Client: What is the target, and where does the binder sit?

Consultant: It is a DNA methylase from Mycoplasmatota, possibly one domain of it. The site is a patch of helices and loops, met by a 63-residue minibinder. All structures and binding outcomes here are computed rather than measured.

Client: This is the target sequence: MIRIISGNYRRAVIKNPEFSVVRPMSDRCRESIFSQLQFEIPNSKVLDLFAGTGAIGLEASSRGAKKVVASELNQQAYQNIVDFCKKYNVKKYEIFNKNAIFLLNDLSGQKFDFIFLDPPHAEEEITKKCFLKIAKNNLLEESGIIIYKTNLGSKLIPKFFSIEKIKKYAKNTVFFLRFNNEAKDE

And this is the starting design: ETLRELLRRLRGRSRAEQFEEINAFLAEEYGKARYFTPQDFDSLEARTGGDPDRQFEEIKDAI

Co-folded model of the target and the binder:
């Protein structure tokens, strides 16, 4: 059972597709991430590229994010998030049933304070393309942070992002990434 | 048939025809994990205006 931890929709139940679709982020991991961001999430712009159950983007919205944009390729997972937003009258939240790369191209010209990147395990090429598109389309605010969850360590992180913080949770690592200011000198 | 050849052959066809044929090609070549949704085809049309060469670049970039 997945529940919103804090904010306007606290304790609201998030429907989880039965299996094959998305492995949910643990409540412990999600709480730790949002504790780190607790003073910055209000009034922030959030992008949730691989929404899955929606737990990340919906938590951000519950905690006062000004805008959440999310994508989920699986139709049933997408519809579950749509249904949640209708049930709880969630505002300023856009969920798309789109390929993440197509969404990143559609968003060119917009900037986000937080970009959550939690791709499926075996998707190394798509992950690398996401990093490149975020940089190329200038989607991250100057002071923005990418929250990247992976079991591959720092392997796929491009040199033009620097690691500000690392949090470990069993087999997964969450990297907090910023634009690398030193990359400007190269 | 290559993806470029397919896209050129589909020029001017209905959106439903393009959706079915492109996804069938992608499923054969790359497996079902590389399919596009109806919203993806809306984005593709909006950004490319139906130009097969621009469609090719967008699709290759996304797979």
């Amino acid at each position: 059972m997945i529940r919103i931890i804090s904010g306007n929709y606290r304790r609201a139940v998030i429907k989880n597709p039965e299996f094959s679709v998305v492995r949910p982020m643990s409540d412990r991991c999600r709480e730790s991430i949002f504790s780190q961001l607790q003073f910055e999430i209000p009034n922030s712009k959030v992008l949730d590229l691989f929404a899955g159950t929606g737990a990340i983007g919906l938590e951000a919205s519950s905690r006062g994010a000004k805008k959440v944009v999310a994508s989920e390729l699986n139709q049933q997972a997408y519809q579950n998030i749509v249904d949640f937003c209708k049930k709880y009258n969630v505002k300023k939240y856009e969920i798309f049933n789109k390929n993440a790369i197509f969404l990143l191209n559609d968003l060119s010209g917009q900037k986000f304070d937080f970009i959550f990147l939690d791709p499926p395990h075996a998707e190394e090429e798509i992950t690398k393309k996401c990093f490149l598109k975020i940089a190329k389309n200038n989607l991250l605010e100057e002071s923005g942070i990418i929250i990247y969850k992976t079991n591959l360590g720092s392997k796929l992180i491009p040199k033009f992002f620097s690691i500000e913080k690392i949090k470990k949770y069993a087999k997964n690592t969450v990297f907090f990434l910023r634009f690398n200011n030193e990359a400007k000198d190269e | 048939e290559t993806l470029r050849e397919l896209l050129r052959r589909l020029r001017g066809r209905s959106r439903a025809e393009q959706f079915e044929e492109i996804n069938a090609f992608l499923a054969e070549e790359y497996g079902k994990a590389r399919y596009f949704t109806p919203q993806d085809f809306d984005s593709l049309e909006a950004r490319t205006g139906g130009d097969p060469d621009r469609q090719f670049e967008e699709i290759k970039d996304a797979i």

How do they meet?

Consultant: The binder's Thr37, Gln39 and Asp40 hydrogen-bond to the backbone of the target loop from Asn97 to Asn99. Its Phe36, Leu44 and Ala62 gather around target Phe102. Salt bridges join binder Arg34, Arg47 and Asp61 to target Glu123, Asp106 and Lys133, respectively. This design is the initial incumbent, the best so far, against which a trial is judged.

Client: What does Y35I+T37F do?

Consultant: It gives a far poorer predicted binder, with no reliable placement on the target. In the incumbent, binder Tyr35 and Thr37 hydrogen-bond to the backbone of target Leu73 and Asn97. Both replacements remove a hydroxyl, which may explain the loss, though their effects can't be separated.

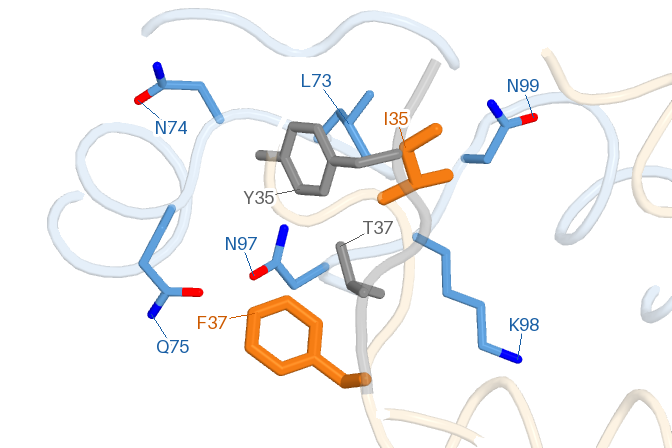
Y35I+T37F near target Leu73, Asn97 and Asn99, with old side chains gray, new ones orange and target residues blue. Each close-up shows one of several predicted models, with close polar atoms joined by dashes; the text follows the consensus of the predictions, so the two can differ.

Client: How about D40F+D61L+A62I?

Consultant: This is expected to be a much weaker binder, and its position is uncertain. Binder Asp40 normally bonds to the target's Asn99 backbone, Asp61 pairs with target Lys133, and Ala62 rests against target Ile101 and Phe102. Larger hydrophobic side chains can't supply those polar interactions and may crowd the site.

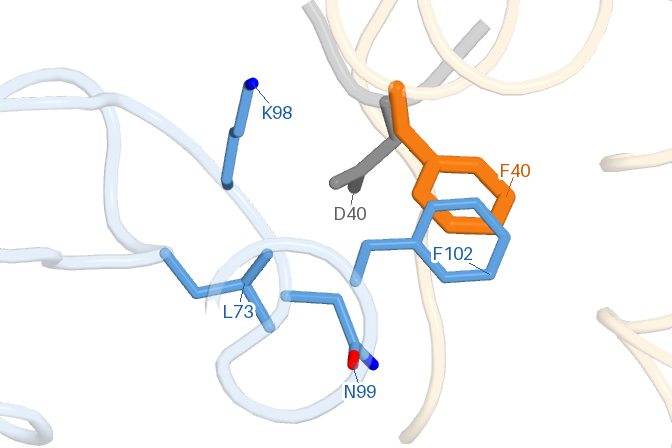
D40F, overlaid on the incumbent's pose, near target Lys98, Asn99 and Phe102.

Client: And Q39L+I63A?

Consultant: The result is a poorer predicted binder, with no dependable docking. Binder Gln39 hydrogen-bonds to target Tyr78 and the Asn97 backbone, which leucine's side chain can't do. Binder Ile63 only grazes target Ile126 and Lys129, so the lost amide is the likelier cause, though it isn't isolated.

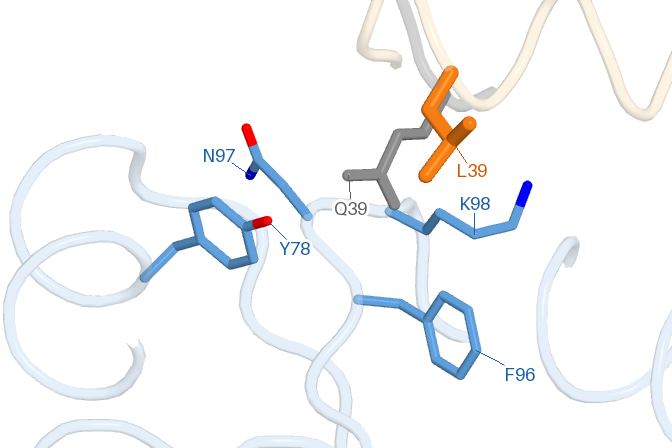
Q39L beside target Tyr78, Phe96, Asn97 and Lys98.

Client: What happens with L6V?

Consultant: Predicted binding is about the same, so the incumbent stays. Neither leucine nor valine at this position in the binder's first helix keeps contact with the target. Elsewhere, binder Phe36 loses its packing against target Asn99, and binder Lys60 its backbone bond to target Lys129, apparently at little cost.

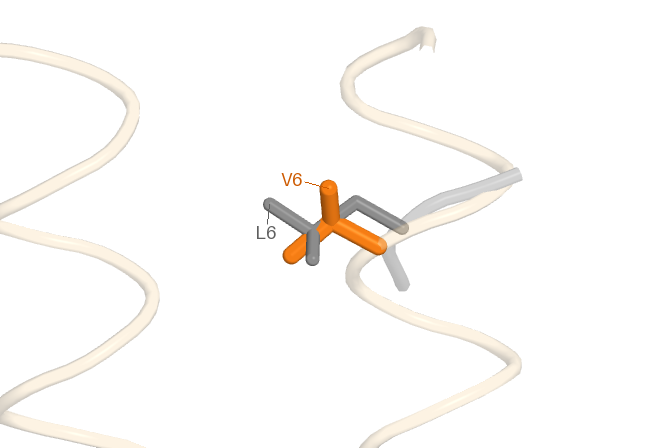
L6V, with no target residue close enough to draw.

Client: What about F36H+E58Y+K60N?

Consultant: A far poorer predicted binder results, and it can't be placed with confidence. In the incumbent, binder Phe36 lies against target Asn99 and Phe102, Glu58 bonds to target Asn105, and Lys60's backbone bonds to target Lys129. The more polar histidine may suit Phe102 less well, but any of the three replacements could contribute.

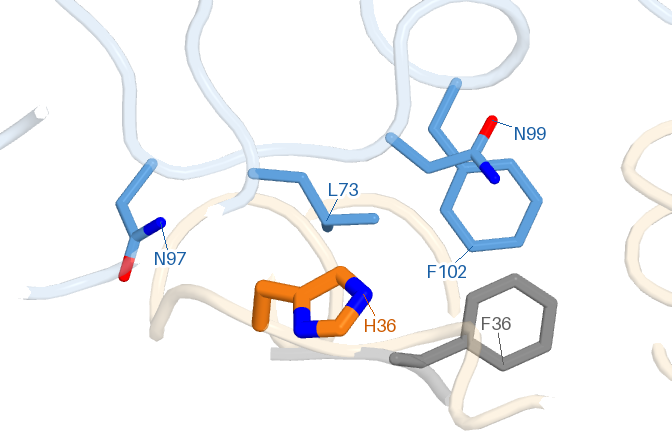
F36H, overlaid on the incumbent's pose, near target Leu73, Asn99 and Phe102.

Client: How does Q39I fare?

Consultant: It is expected to be a much weaker binder. No trustworthy pose emerges, and here a single replacement is responsible. Isoleucine lacks the amide for bonding to target Tyr78 and the Asn97 backbone, and its branching near the main chain may also fit badly.

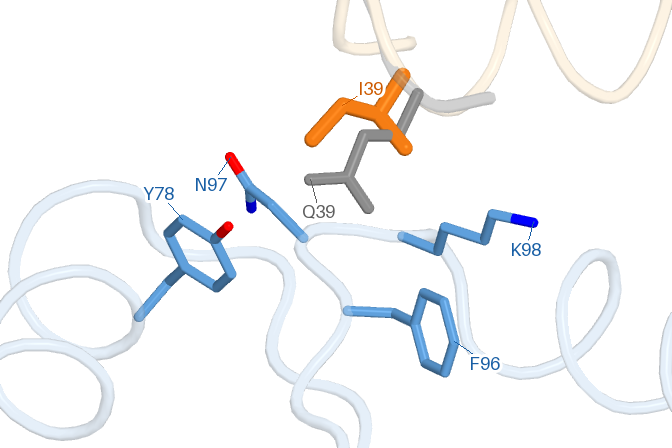
Q39I beside target Tyr78, Phe96, Asn97 and Lys98.

Client: And R34F+D40L?

Consultant: That is a far poorer predicted binder, without a settled position. The replacements remove binder Arg34's charge, which pairs with target Glu123, and binder Asp40's carboxylate, which suits the target's Asn99 backbone. Both hydrophobic replacements of Asp40 accompany large losses, suggesting that its polarity matters, but neither comes alone.

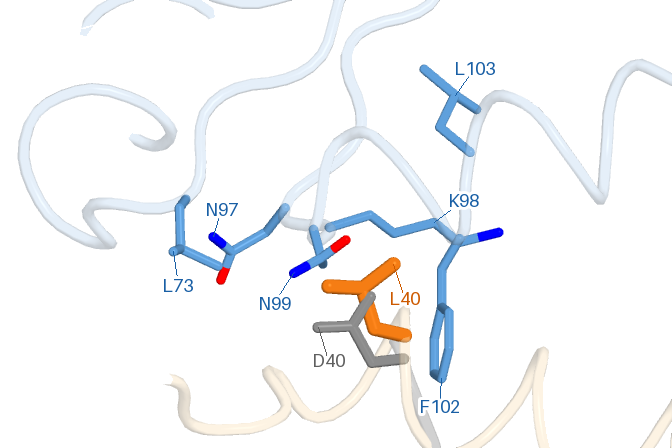
D40L, overlaid on the incumbent's pose, near target Lys98, Asn99 and Phe102.

Client: What does N23R do?

Consultant: It makes a far better predicted binder and becomes the incumbent. Neither asparagine nor arginine at this position in the binder's second helix touches the target steadily. However, binder Tyr35 gains a backbone hydrogen bond to target Asn99, plus a hydrogen bond and packing with target Glu123. The two contacts lost with L6V disappear here too. The Tyr35 loop may be better seated, but the contacts don't explain how Arg23 brings that about.

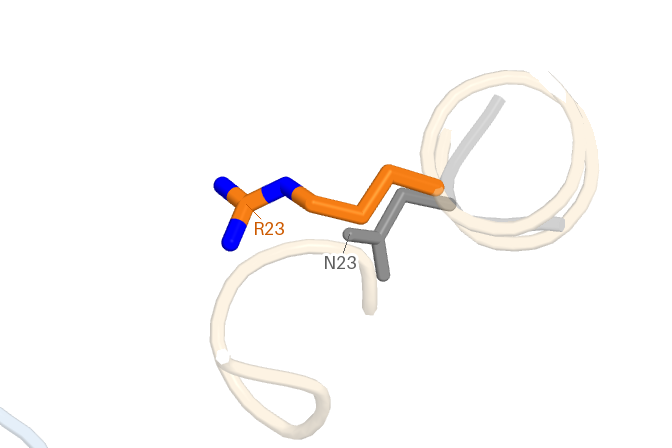
N23R, with no target residue close enough to draw.

Client: How about R34E+F56A?

Consultant: This is expected to be a stronger binder, and both replacements are carried forward. By now binder Arg34 only brushes target Leu73 and Glu123, and Glu34 brushes just Leu73. Position 56, in the binder's fourth helix, has no lasting target contact before or after. Binder Asp61 gains a salt bridge with target Lys129, which may account for the gain, though neither replacement can take sole credit.

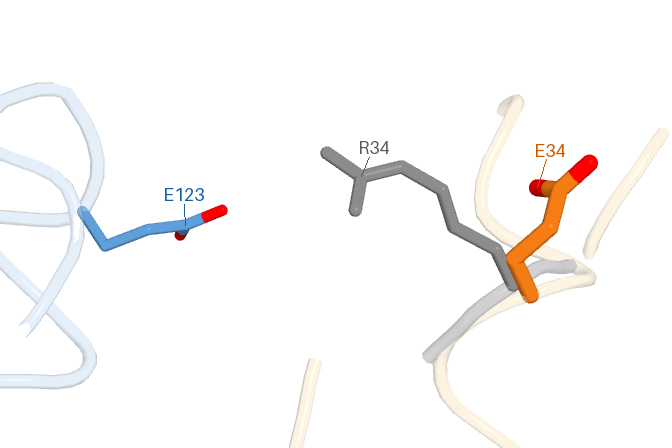
R34E near target Glu123.

Client: What comes of E45L+E58M?

Consultant: It is an equally good predicted binder, near enough, so the incumbent holds. Binder position 45, in the third helix, has no steady contact either way. Binder Glu58 now only skims target Phe102 and Asn105, whereas Met58 packs against Phe102. Meanwhile, binder Arg47 trades its salt bridge with target Asp106 for a hydrogen bond to the Asn105 backbone.

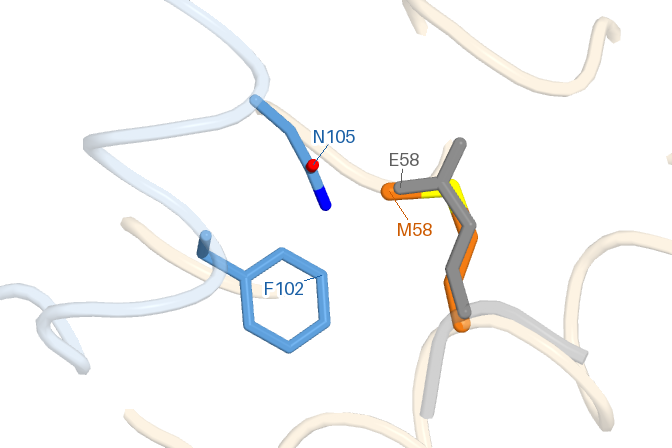
E58M near target Phe102 and Asn105.

Client: And E58M alone?

Consultant: Expected binding strength is essentially unchanged, and the replacement isn't kept. The same packing and the same Arg47 trade appear. Methionine's flexible, nonpolar chain suits an aromatic ring, but the lost salt bridge may cancel that benefit. The comparison also suggests that E45L does little.

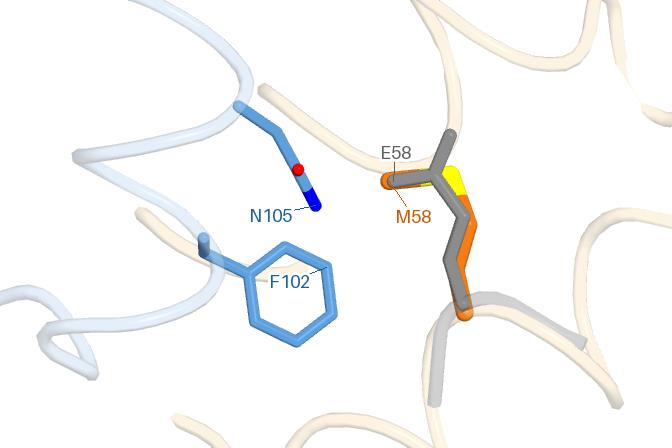
E58M beside target Phe102 and Asn105.

Client: What about E20A+E28R+E58M?

Consultant: That is a better predicted binder, and it takes over as incumbent. Binder Met58 and Arg47 behave as before, while positions 20 and 28, in the second helix, make no steady target contact in either form. Since E58M alone is neutral, the gain seems to need at least one of the other replacements. They make the binder less negative, which might help at a distance, but the contacts don't show why.

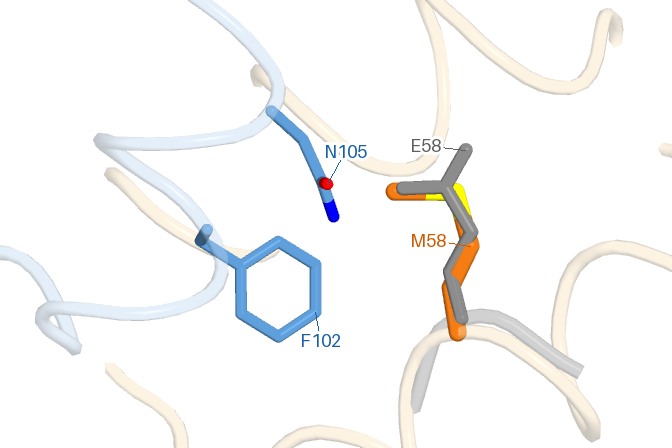
E58M with target Phe102 and Asn105.

Client: How does A62K do?

Consultant: A much weaker binder is expected, with no credible pose. Binder Ala62 sits against target Ile101 and Phe102 while its backbone bonds to target Asn99. So close an approach probably leaves no room for a long, charged lysine.

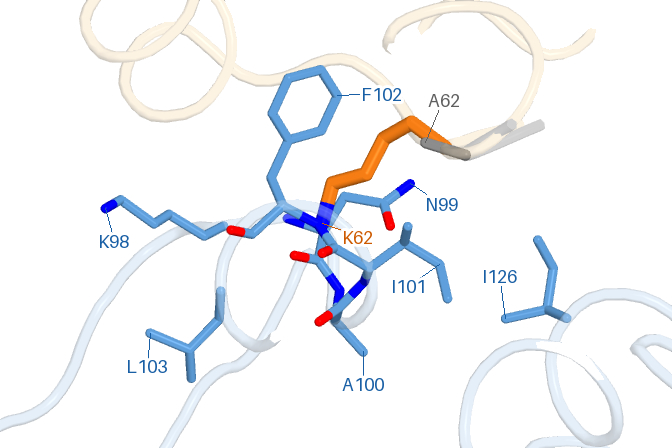
A62K, overlaid on the incumbent's pose, near target Asn99, Ile101 and Phe102.

Client: And Q39M+I59M+D61N?

Consultant: It is a far poorer predicted binder, and its placement is unresolved. Binder Gln39 gives up the amide that bonds to target Tyr78 and Asn97, and binder Asp61 the charge that pairs with target Lys129 and Lys133. Binder Ile59 has only marginal contact with target Phe102. The polar losses are plausible causes, but their shares are unknown.

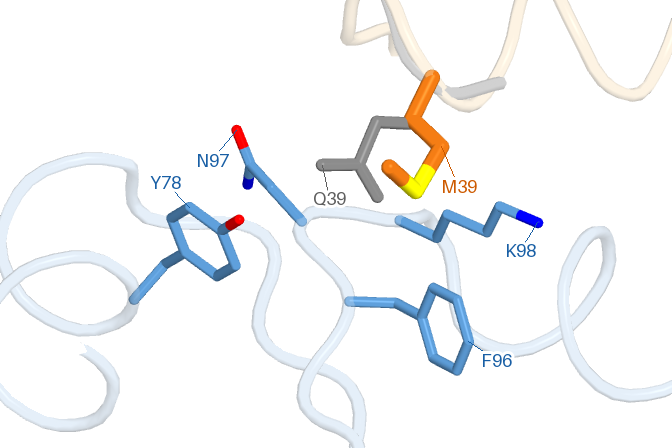
Q39M, overlaid on the incumbent's pose, near target Tyr78, Phe96, Asn97 and Lys98.

Client: What does Q39M+R47Y give?

Consultant: It is expected to be a weaker binder, so the incumbent stays. Binder Met39 packs against target Tyr78, Phe96, Asn97 and Lys98 but makes neither of glutamine's hydrogen bonds. Binder Tyr47 hardly reaches target Asn105, where arginine both packs and bonds. Packing apparently doesn't repay the lost bonds, though either replacement could be responsible.

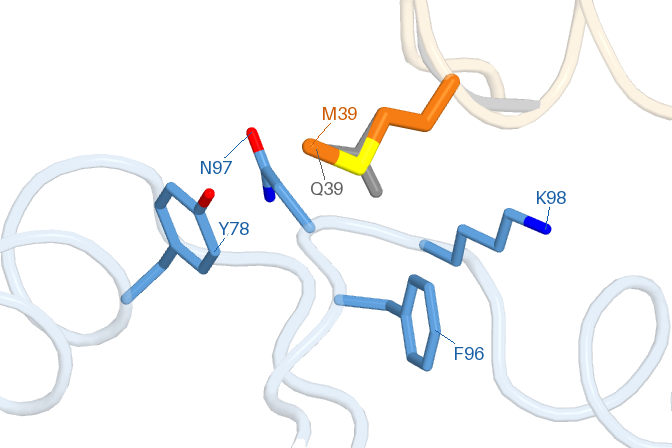
Q39M beside target Tyr78, Phe96, Asn97 and Lys98.

Client: Which design is best overall?

Consultant: The one carrying E20A+N23R+E28R+R34E+F56A+E58M. It is a far better predicted binder than the start, with a confidently modelled interface.

Its sequence is: ETLRELLRRLRGRSRAEQFAEIRAFLAREYGKAEYFTPQDFDSLEARTGGDPDRQAEMIKDAI

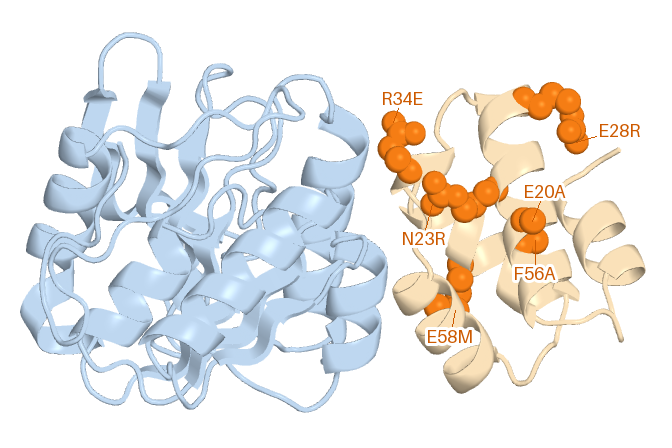
The final complex, with the target pale blue, the binder pale orange and side chains that differ from the start as orange spheres.

Client: So what does this target want from a binder?

Consultant: The predictions favor hydrogen-bonding partners for the target loop from Asn97 to Asn99: binder Tyr35, Thr37, Gln39 and Asp40, with Tyr35 also reaching target Glu123 and Gln39 target Tyr78. Around target Phe102 they favor nonpolar side chains: binder Phe36, Leu44 and a small Ala62, with Met58 acceptable. At the edges, binder Asp61 offers a negative charge to target Lys129 and Lys133, Ser43 bonds to target Lys98 and Asp106, and Arg47 to target Asn105.

They disfavor trading those polar anchors for hydrophobic side chains, or crowding position 62. The evidence is most direct for Gln39 and Ala62; the other anchors change only in combinations, and Ser43 and Leu44 are untested. The predicted gains come with replacements outside the main contacts, most clearly N23R, so the favored course is to preserve the central interface and vary its surroundings.